# A minibinder for a Ruficoccus DUF393 domain-containing protein

Target, the DUF393 domain-containing protein from Ruficoccus: MTTRLQLSQPPARPLIIWDGDCRFCGRWVRRLRRLTGEEVDFAAYQELDTRFPEVEKKAFAEALHLIEPDGRVTRGAEAVFRSLRGVRPWSLGWSCYRRSRCFRRFSEALYRWVARNRGWLSRLTP

Starting binder: PIEIIRALIREAKEQGSPFAAMIAYFFAMYVLMQREDEAPEEDEESKREIEELRRLFEEAARLILRYAN

The two are predicted to dock like this:
């Protein structure tokens, strides 16, 4: 489910990498930042240069990633739920994701659908 | 929106529906996050609404763990 990589430049804290050119993504990252506080750092992948060559640049554009100090990399809905596992009541999402195969499949499908439709969904969300 | 979430939870309980529970979960999540984007709540109705949304969100999670293995 998750991959642990030998990172040349591991982050000091869990790091969410997102598409800085995506306005819709930025709105959701702002919400995530408020919820996680100082427990999680955030960086647009456009700002990372060559810091994480172990992960393809194309992958960062397709989905949000969470890279942890031990080299664990998660993406998509998993990355979102895992980043919130210490934040009540949102930690329930990680519990459901970890324990329910149906929920994992549903949430990743929903994530992909939202990502595919972010252009017009941006017009529907504040 | 709270009534829609309540209806989904009722459907999940009555039919044992994992999909109704998951939809309730994500809709409640969306509404709670939208409330966070608004100005800080100062009235009792807003506080009551947020508390109810949190309860429904937690209930949806319990139903997911029960029905969406």
């Amino acid at each position: 489910m998750t991959t642990r990589l030998q990172l040349s430049q591991p982050p000091a804290r869990p790091l969410i990498i997102w598409d800085g050119d995506c306005r819709f993504c930025g709105r959701w990252v702002r919400r995530l930042r408020r919820l996680t506080g100082e427990e999680v750092d955030f960086a647009a992948y456009q700002e990372l240069d060559t810091r994480f060559p172990e992960v393809e640049k194309k992958a960062f554009a397709e989905a949000l990633h969470l890279i942890e100090p031990d080299g664990r990399v998660t993406r998509g809905a998993e990355a979102v739920f895992r980043s919130l596992r210490g934040v009540r009541p949102w930690s329930l999402g990680w519990s459901c994701y970890r324990r329910s195969r149906c929920f994992r499949r549903f949430s990743e499908a929903l994530y992909r659908w939202v990502a595919r439709n972010r252009g017009w969904l941006s017009r529907l969300t504040p | 929106p709270i009534e829609i979430i309540r209806a989904l939870i009722r459907e999940a309980k009555e039919q044992g529906s994992p999909f109704a529970a998951m939809i309730a979960y994500f809709f409640a999540m969306y509404v709670l996050m939208q409330r966070e984007d608004e100005a800080p709540e100062e009235d009792e109705e807003s506080k009551r609404e947020i508390e109810e949304l949190r309860r429904l969100f937690e209930e949806a999670a319990r139903l997911i763990l029960r029905y969406a293995n």

All structures and binding outcomes here are computational predictions, and none has been measured.

## The second helix and its neighbors

In trial 1, the binder carrying Met22 to Tyr is predicted to match the parent sequence, the best design so far. Methionine, in the binder's second helix, rests against target Cys102, Phe103 and Phe106. Tyrosine keeps these partners and hydrogen-bonds to the Phe103 backbone, but binder Tyr25 and Ala68 lose hydrogen bonds. The changes may cancel, and Met22 stays.

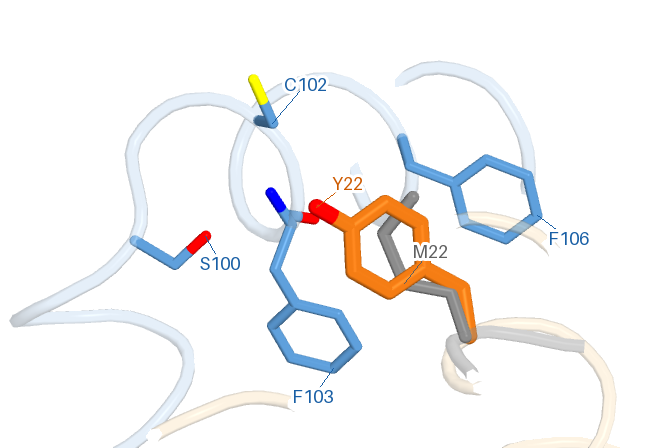
Met22 to Tyr beside target Cys102, Phe103 and Phe106, with the old side chain gray, the new one orange and target residues blue. Each close-up shows one of several predicted models, with close polar atoms joined by dashes; a bond that most other predictions lack is treated as absent in the text.

Trial 2 combines Leu32 to Phe with Glu58 to Leu, and predicted binding falls. Phe32 meets target Trp90 as leucine did, while Leu58, in the third helix, keeps target Leu92 and adds Pro89. Elsewhere, binder Phe19 and Phe57 lose hydrophobic contacts. Neither mutation can be blamed individually, and both are dropped.

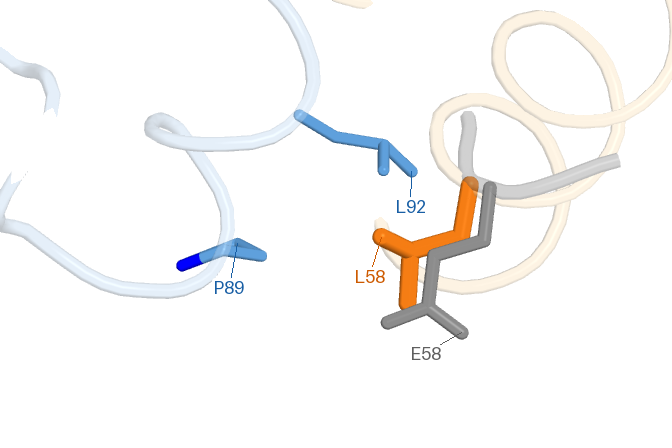
Glu58 to Leu near target Pro89 and Leu92.

What Glu36 to Ala does in trial 3 is boost predicted binding. This second-helix glutamate has no stable partner, and alanine only grazes target Arg34, so direct contacts do not explain the gain. Alanine favors helices and may steady this acidic stretch of the binder. The variant becomes the parent sequence.

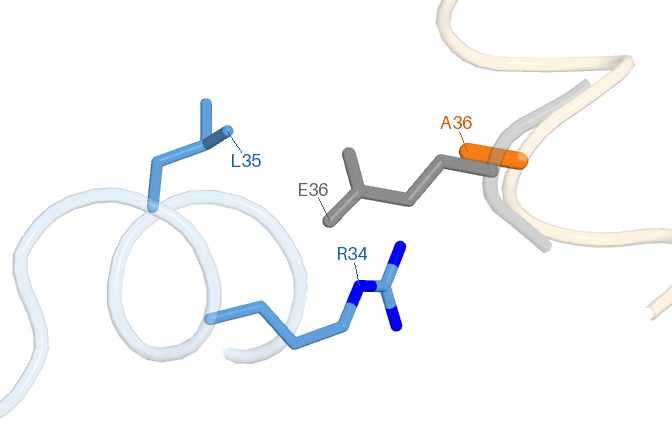
Glu36 to Ala near target Arg34 and Leu35.

## The hydrophobic center

With Tyr25 to Arg in trial 4, the modelled interaction suffers severely. The second-helix tyrosine lies against target Gly93 and Phe103, whereas the arginine variant cannot be placed reliably on the target. A flat ring probably suits the surface left open by glycine, where a flexible, charged chain would be costly to bury. Tyr25 remains.

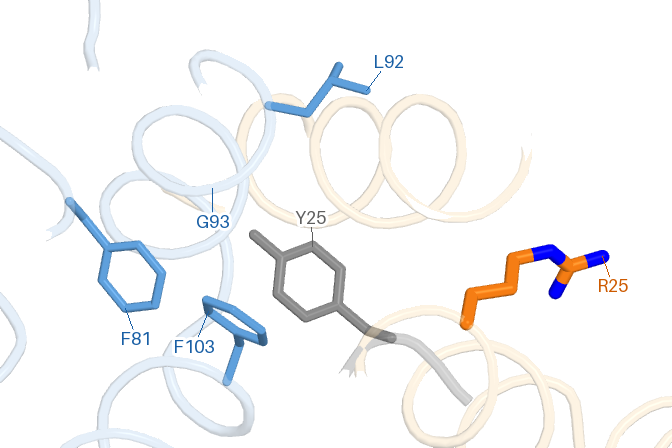
Tyr25 to Arg, overlaid on the earlier design's pose, with target Phe81, Leu92, Gly93 and Phe103.

The binder carrying Ala61 to Trp, in trial 5, is predicted to fall far below the parent sequence. Alanine on the third helix touches target Leu92; with tryptophan, no dependable binding arrangement emerges. The likely reason is space, since a site that snugly holds a methyl group may have no room for an indole. Alanine is kept.

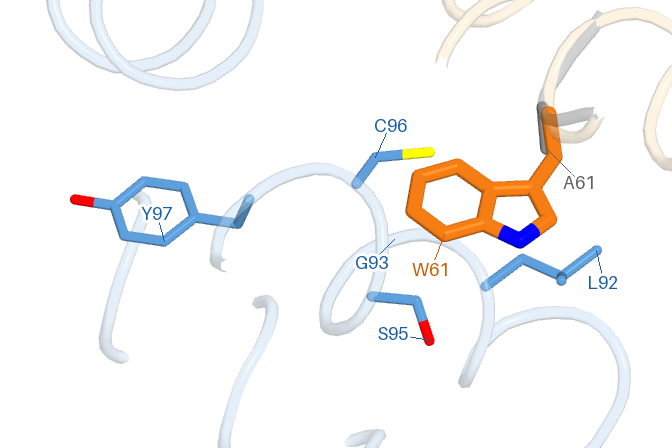
Ala61 to Trp, overlaid on the earlier design's pose, with target Leu92, Gly93, Ser95 and Cys96.

Trial 6 pairs Met29 to Phe with Ile64 to Arg, and predicted binding drops sharply. In the parent sequence, Met29 in the second helix meets target Trp90, and Ile64 in the third meets Cys96 and Phe103. The variant's position is uncertain. A rigid ring could crowd the first site, or a charge could disrupt the second, but the trial cannot separate these effects. Both mutations are discarded.

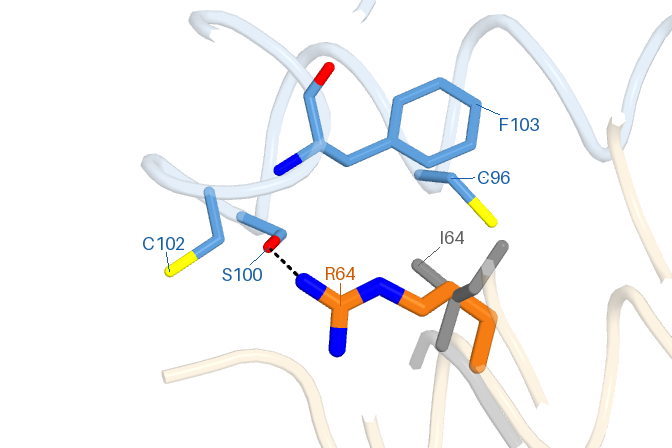
Ile64 to Arg near target Cys96, Ser100, Cys102 and Phe103.

In trial 7, Phe26 to Gln greatly reduces predicted binding. From the second helix, phenylalanine reaches into a site formed by target Phe81, Phe103, Phe106, Ser107 and Leu110. Glutamine retains Phe106 and Leu110 and hydrogen-bonds to Ser107, but loses Phe81 and Phe103. The new bond appears to be poor compensation for aromatic packing, and Phe26 stays.

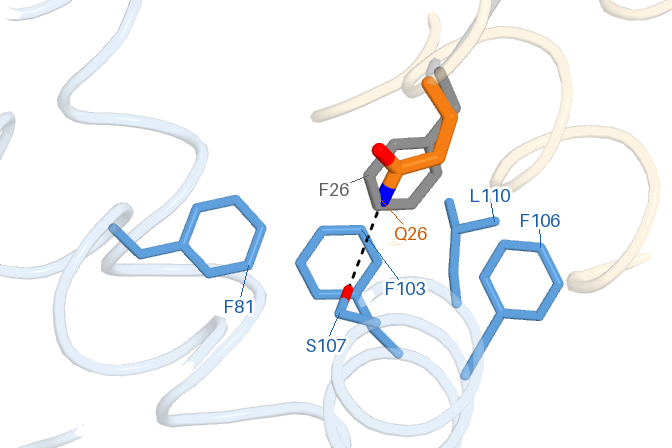
Phe26 to Gln among target Phe81, Phe103, Phe106, Ser107 and Leu110.

## Along the second helix

The modelled interaction suffers with Pro18 to Tyr in trial 8. Proline, near the start of the helix, just brushes target Cys102. Tyrosine presses against it and hydrogen-bonds to Ser100 and the Phe103 backbone, while binder Met22 loses its own contact with Cys102. The ring may displace a useful neighbor, or proline may help define the helix's start. The mutation is dropped.

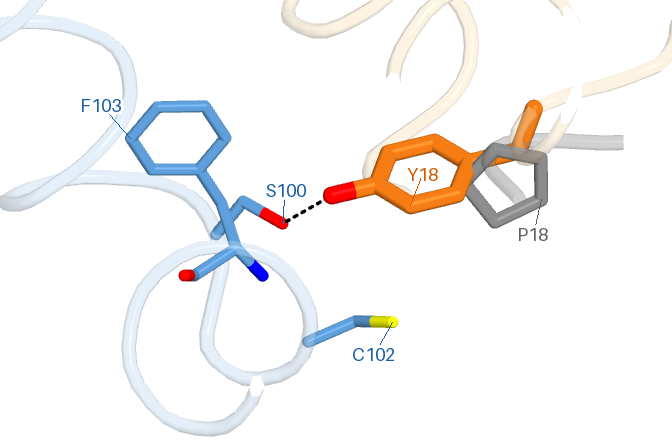
Pro18 to Tyr beside target Ser100, Cys102 and Phe103.

In trial 9, the binder carrying Gln34 to Asp is predicted to bind about as well as the parent sequence. Glutamine only skims target Arg31 and Pro126, and the shorter aspartate finds no lasting partner. An acid near arginine apparently offers little unless it can pair with it. Gln34 is retained.

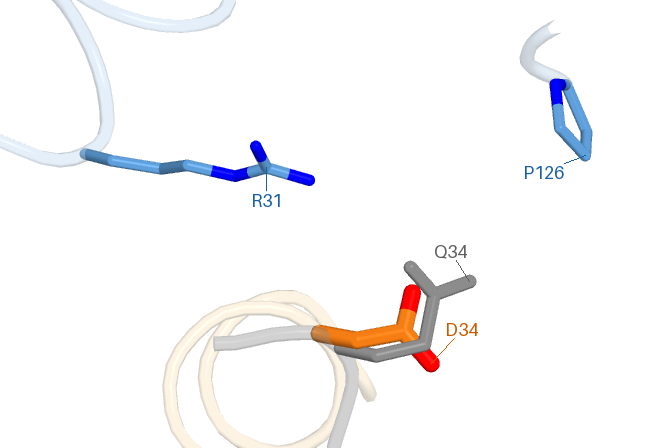
Gln34 to Asp near target Arg31 and Pro126.

After Leu32 to His in trial 10, predicted binding is reduced. Both side chains contact target Trp90, so the partner alone does not explain the loss. The more polar histidine may cover the indole less favorably. Phenylalanine here was also part of a weaker prediction in trial 2, so shape may matter too. Leucine stays.

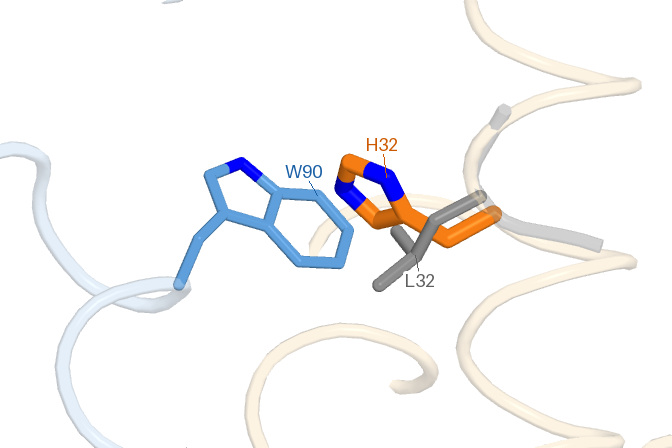
Leu32 to His beside target Trp90.

What Phe26 to Asp does in trial 11 is cut predicted binding drastically. Of the site that phenylalanine fills, aspartate makes only glancing contact with target Phe106 and Leu110. As with glutamine, the aromatic packing is lost, and now a charge faces a largely nonpolar surface. Together, the two trials suggest that this site needs hydrophobic bulk. Phe26 is kept.

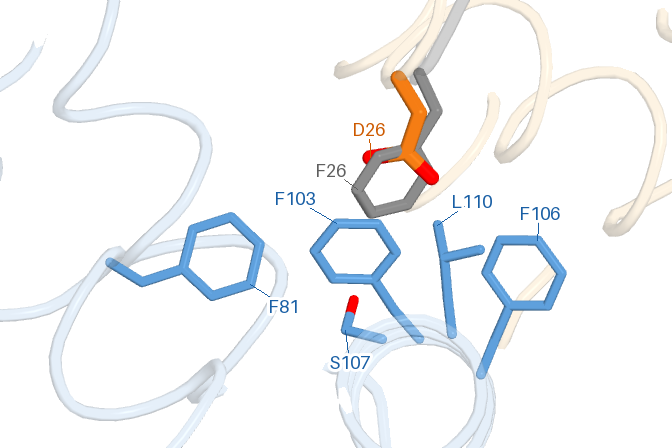
Phe26 to Asp among target Phe81, Phe103, Phe106, Ser107 and Leu110.

## Around the target's Pro89, Trp90 and arginines

Trial 12 introduces Ile4 to Glu and Phe57 to Tyr, and the modelled interaction benefits. Position 4, in the first helix, has no steady target contact before or after. On the third helix, Tyr57 keeps phenylalanine's contacts with target Pro89 and Trp90 and adds Leu92, while binder Phe19 regains target Phe106. Tyrosine may fit better, or Glu4 may help through overall charge; neither is tested alone. Both enter the parent sequence.

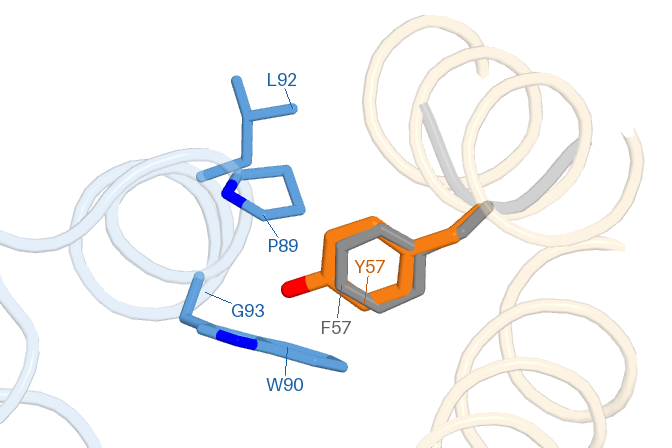
Phe57 to Tyr beside target Pro89, Trp90, Leu92 and Gly93.

In trial 13, the binder carrying Tyr30 to Glu is predicted to outperform the parent sequence. This second-helix tyrosine touched target Trp28 in the starting design but by now has no consistent partner. Glutamate forms a salt bridge with target Arg31, and binder Asp37 gains one with Arg27. Unlike the aspartate in trial 9, this acid seems well placed to pair with the basic patch. It is carried forward.

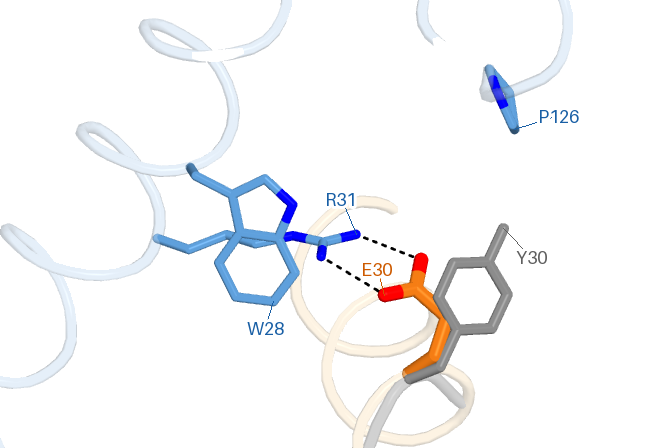
Tyr30 to Glu near target Trp28, Arg31 and Pro126.

Predicted binding after Arg54 to Phe, in trial 14, is essentially unchanged. Arginine on the third helix leans on target Pro89, and phenylalanine touches both Pro89 and Trp90. The extra contact may add little because other binder residues already cover Trp90. Arg54 remains.

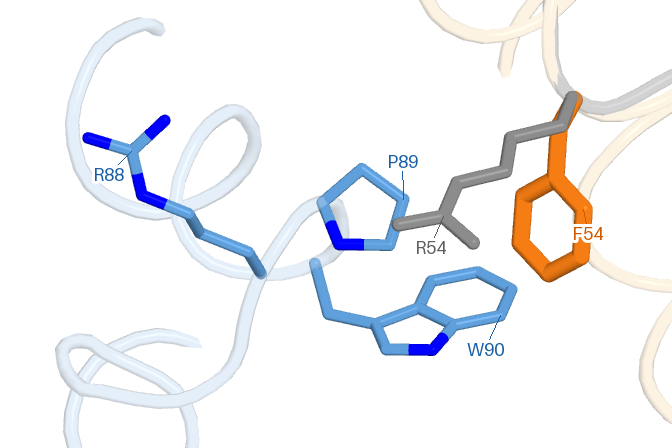
Arg54 to Phe near target Arg88, Pro89 and Trp90.

In trial 15, Glu58 to Arg weakens predicted binding severely. Glutamate lies against target Pro89 and Leu92, whereas the arginine variant has no trustworthy placement. No salt bridge with the target is lost, so the cause is unclear. Arginine may be too long here, or its charge may be unwelcome on an arginine-rich target. Glu58 stays.

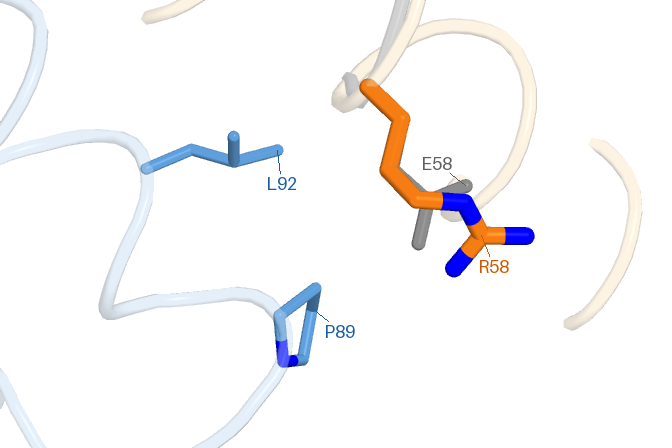
Glu58 to Arg, overlaid on the earlier design's pose, with target Pro89 and Leu92.

## Side chains across the nonpolar face

Trial 16 combines Tyr25 to Arg with Met33 to Phe, and the modelled interaction suffers greatly. Phe33, in the second helix, keeps methionine's partners, target Trp28, Arg31, Leu35 and Trp90. Arg25 only grazes target Phe81, Gly93 and Phe103, which tyrosine covers, and neighboring Phe26 loses Phe81 and Ser107. Given trial 4, Arg25 could account for the decline, leaving the effect of Phe33 unknown. Neither is kept.

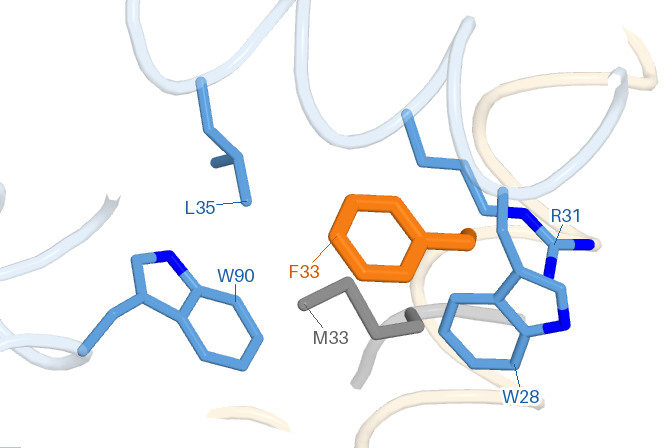
Met33 to Phe among target Trp28, Arg31, Leu35 and Trp90.

The binder carrying Tyr57 to Leu, in trial 17, is predicted to underperform the parent sequence. Leucine still meets target Pro89 and Trp90 but no longer reaches Leu92. The phenylalanine replaced in trial 12 also missed Leu92 at that stage, which suggests that spanning this whole patch is useful. Tyr57 is retained.

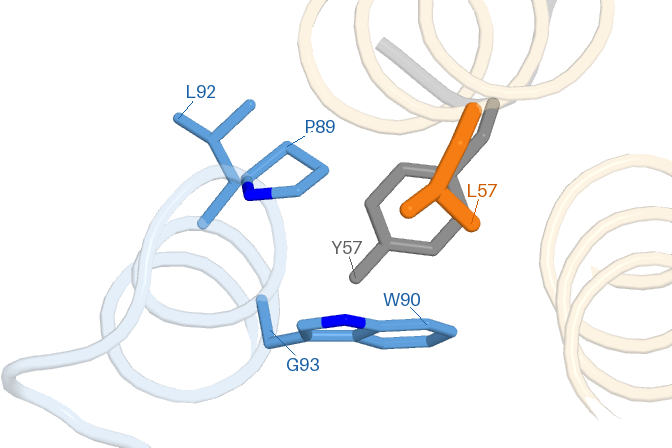
Tyr57 to Leu beside target Pro89, Trp90, Leu92 and Gly93.

Trial 18 joins Phe26 to Leu with Tyr57 to Phe, and predicted binding is far lower. The parent sequence's rings engage the target's phenylalanine cluster and its Pro89 to Leu92 patch, but the variant cannot be positioned with confidence. Earlier designs accommodated Phe57, so suspicion falls on leucine underfilling the cluster, although this mutation is not isolated. Both are dropped.

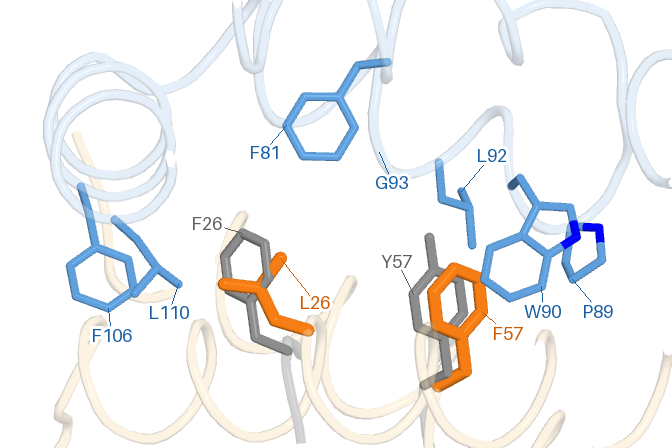
Phe26 to Leu and Tyr57 to Phe, with target Phe81, Pro89, Trp90, Leu92, Phe106 and Leu110.

## What the target wants from a binder

The best design comes from trial 13 and carries Ile4 to Glu, Tyr30 to Glu, Glu36 to Ala and Phe57 to Tyr. It is predicted to bind far better than the starting binder, and its interface is modelled with confidence.

Final binder: PIEEIRALIREAKEQGSPFAAMIAYFFAMEVLMQRADEAPEEDEESKREIEELRRLYEEAARLILRYAN

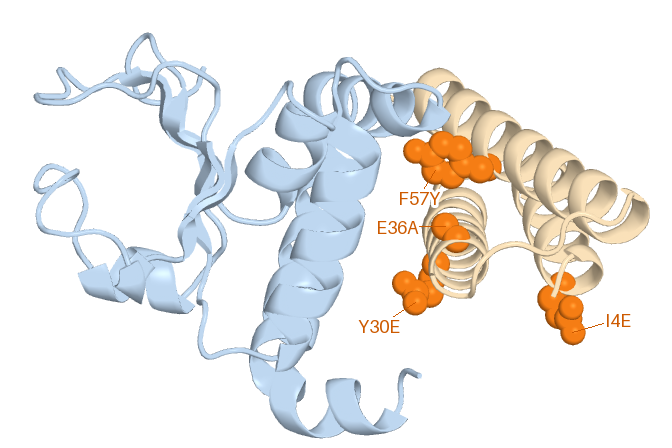
The whole final complex, with the target pale blue, the binder pale orange and the side chains that differ from the start as orange spheres.

The predictions favor an aromatic center on the binder's second helix, with Phe26 filling the target's phenylalanine cluster and Tyr25 lying over target Gly93. Binder Met22, Met29, Leu32 and Met33 extend this nonpolar surface, the last three around target Trp90. On the third helix, the favored arrangement has Tyr57 spanning target Pro89, Trp90 and Leu92, a small residue at 61, and hydrophobic Ile64 and Leu65 against target Cys96.

At the edge, the predictions favor acids that reach the target's arginines: Glu30 pairs with Arg31, and Asp37 with Arg27, Arg31 and Arg34. Binder position 36 does better with alanine than with an unpaired glutamate, while positions 22, 34 and 54 tolerate the alternatives tried.

The predictions argue against polar residues at binder position 26, arginine at 25 or 58, tryptophan at 61, histidine at 32, leucine at 57 and tyrosine at 18. In these models, a new hydrogen bond is no reason to give up hydrophobic packing that already fits.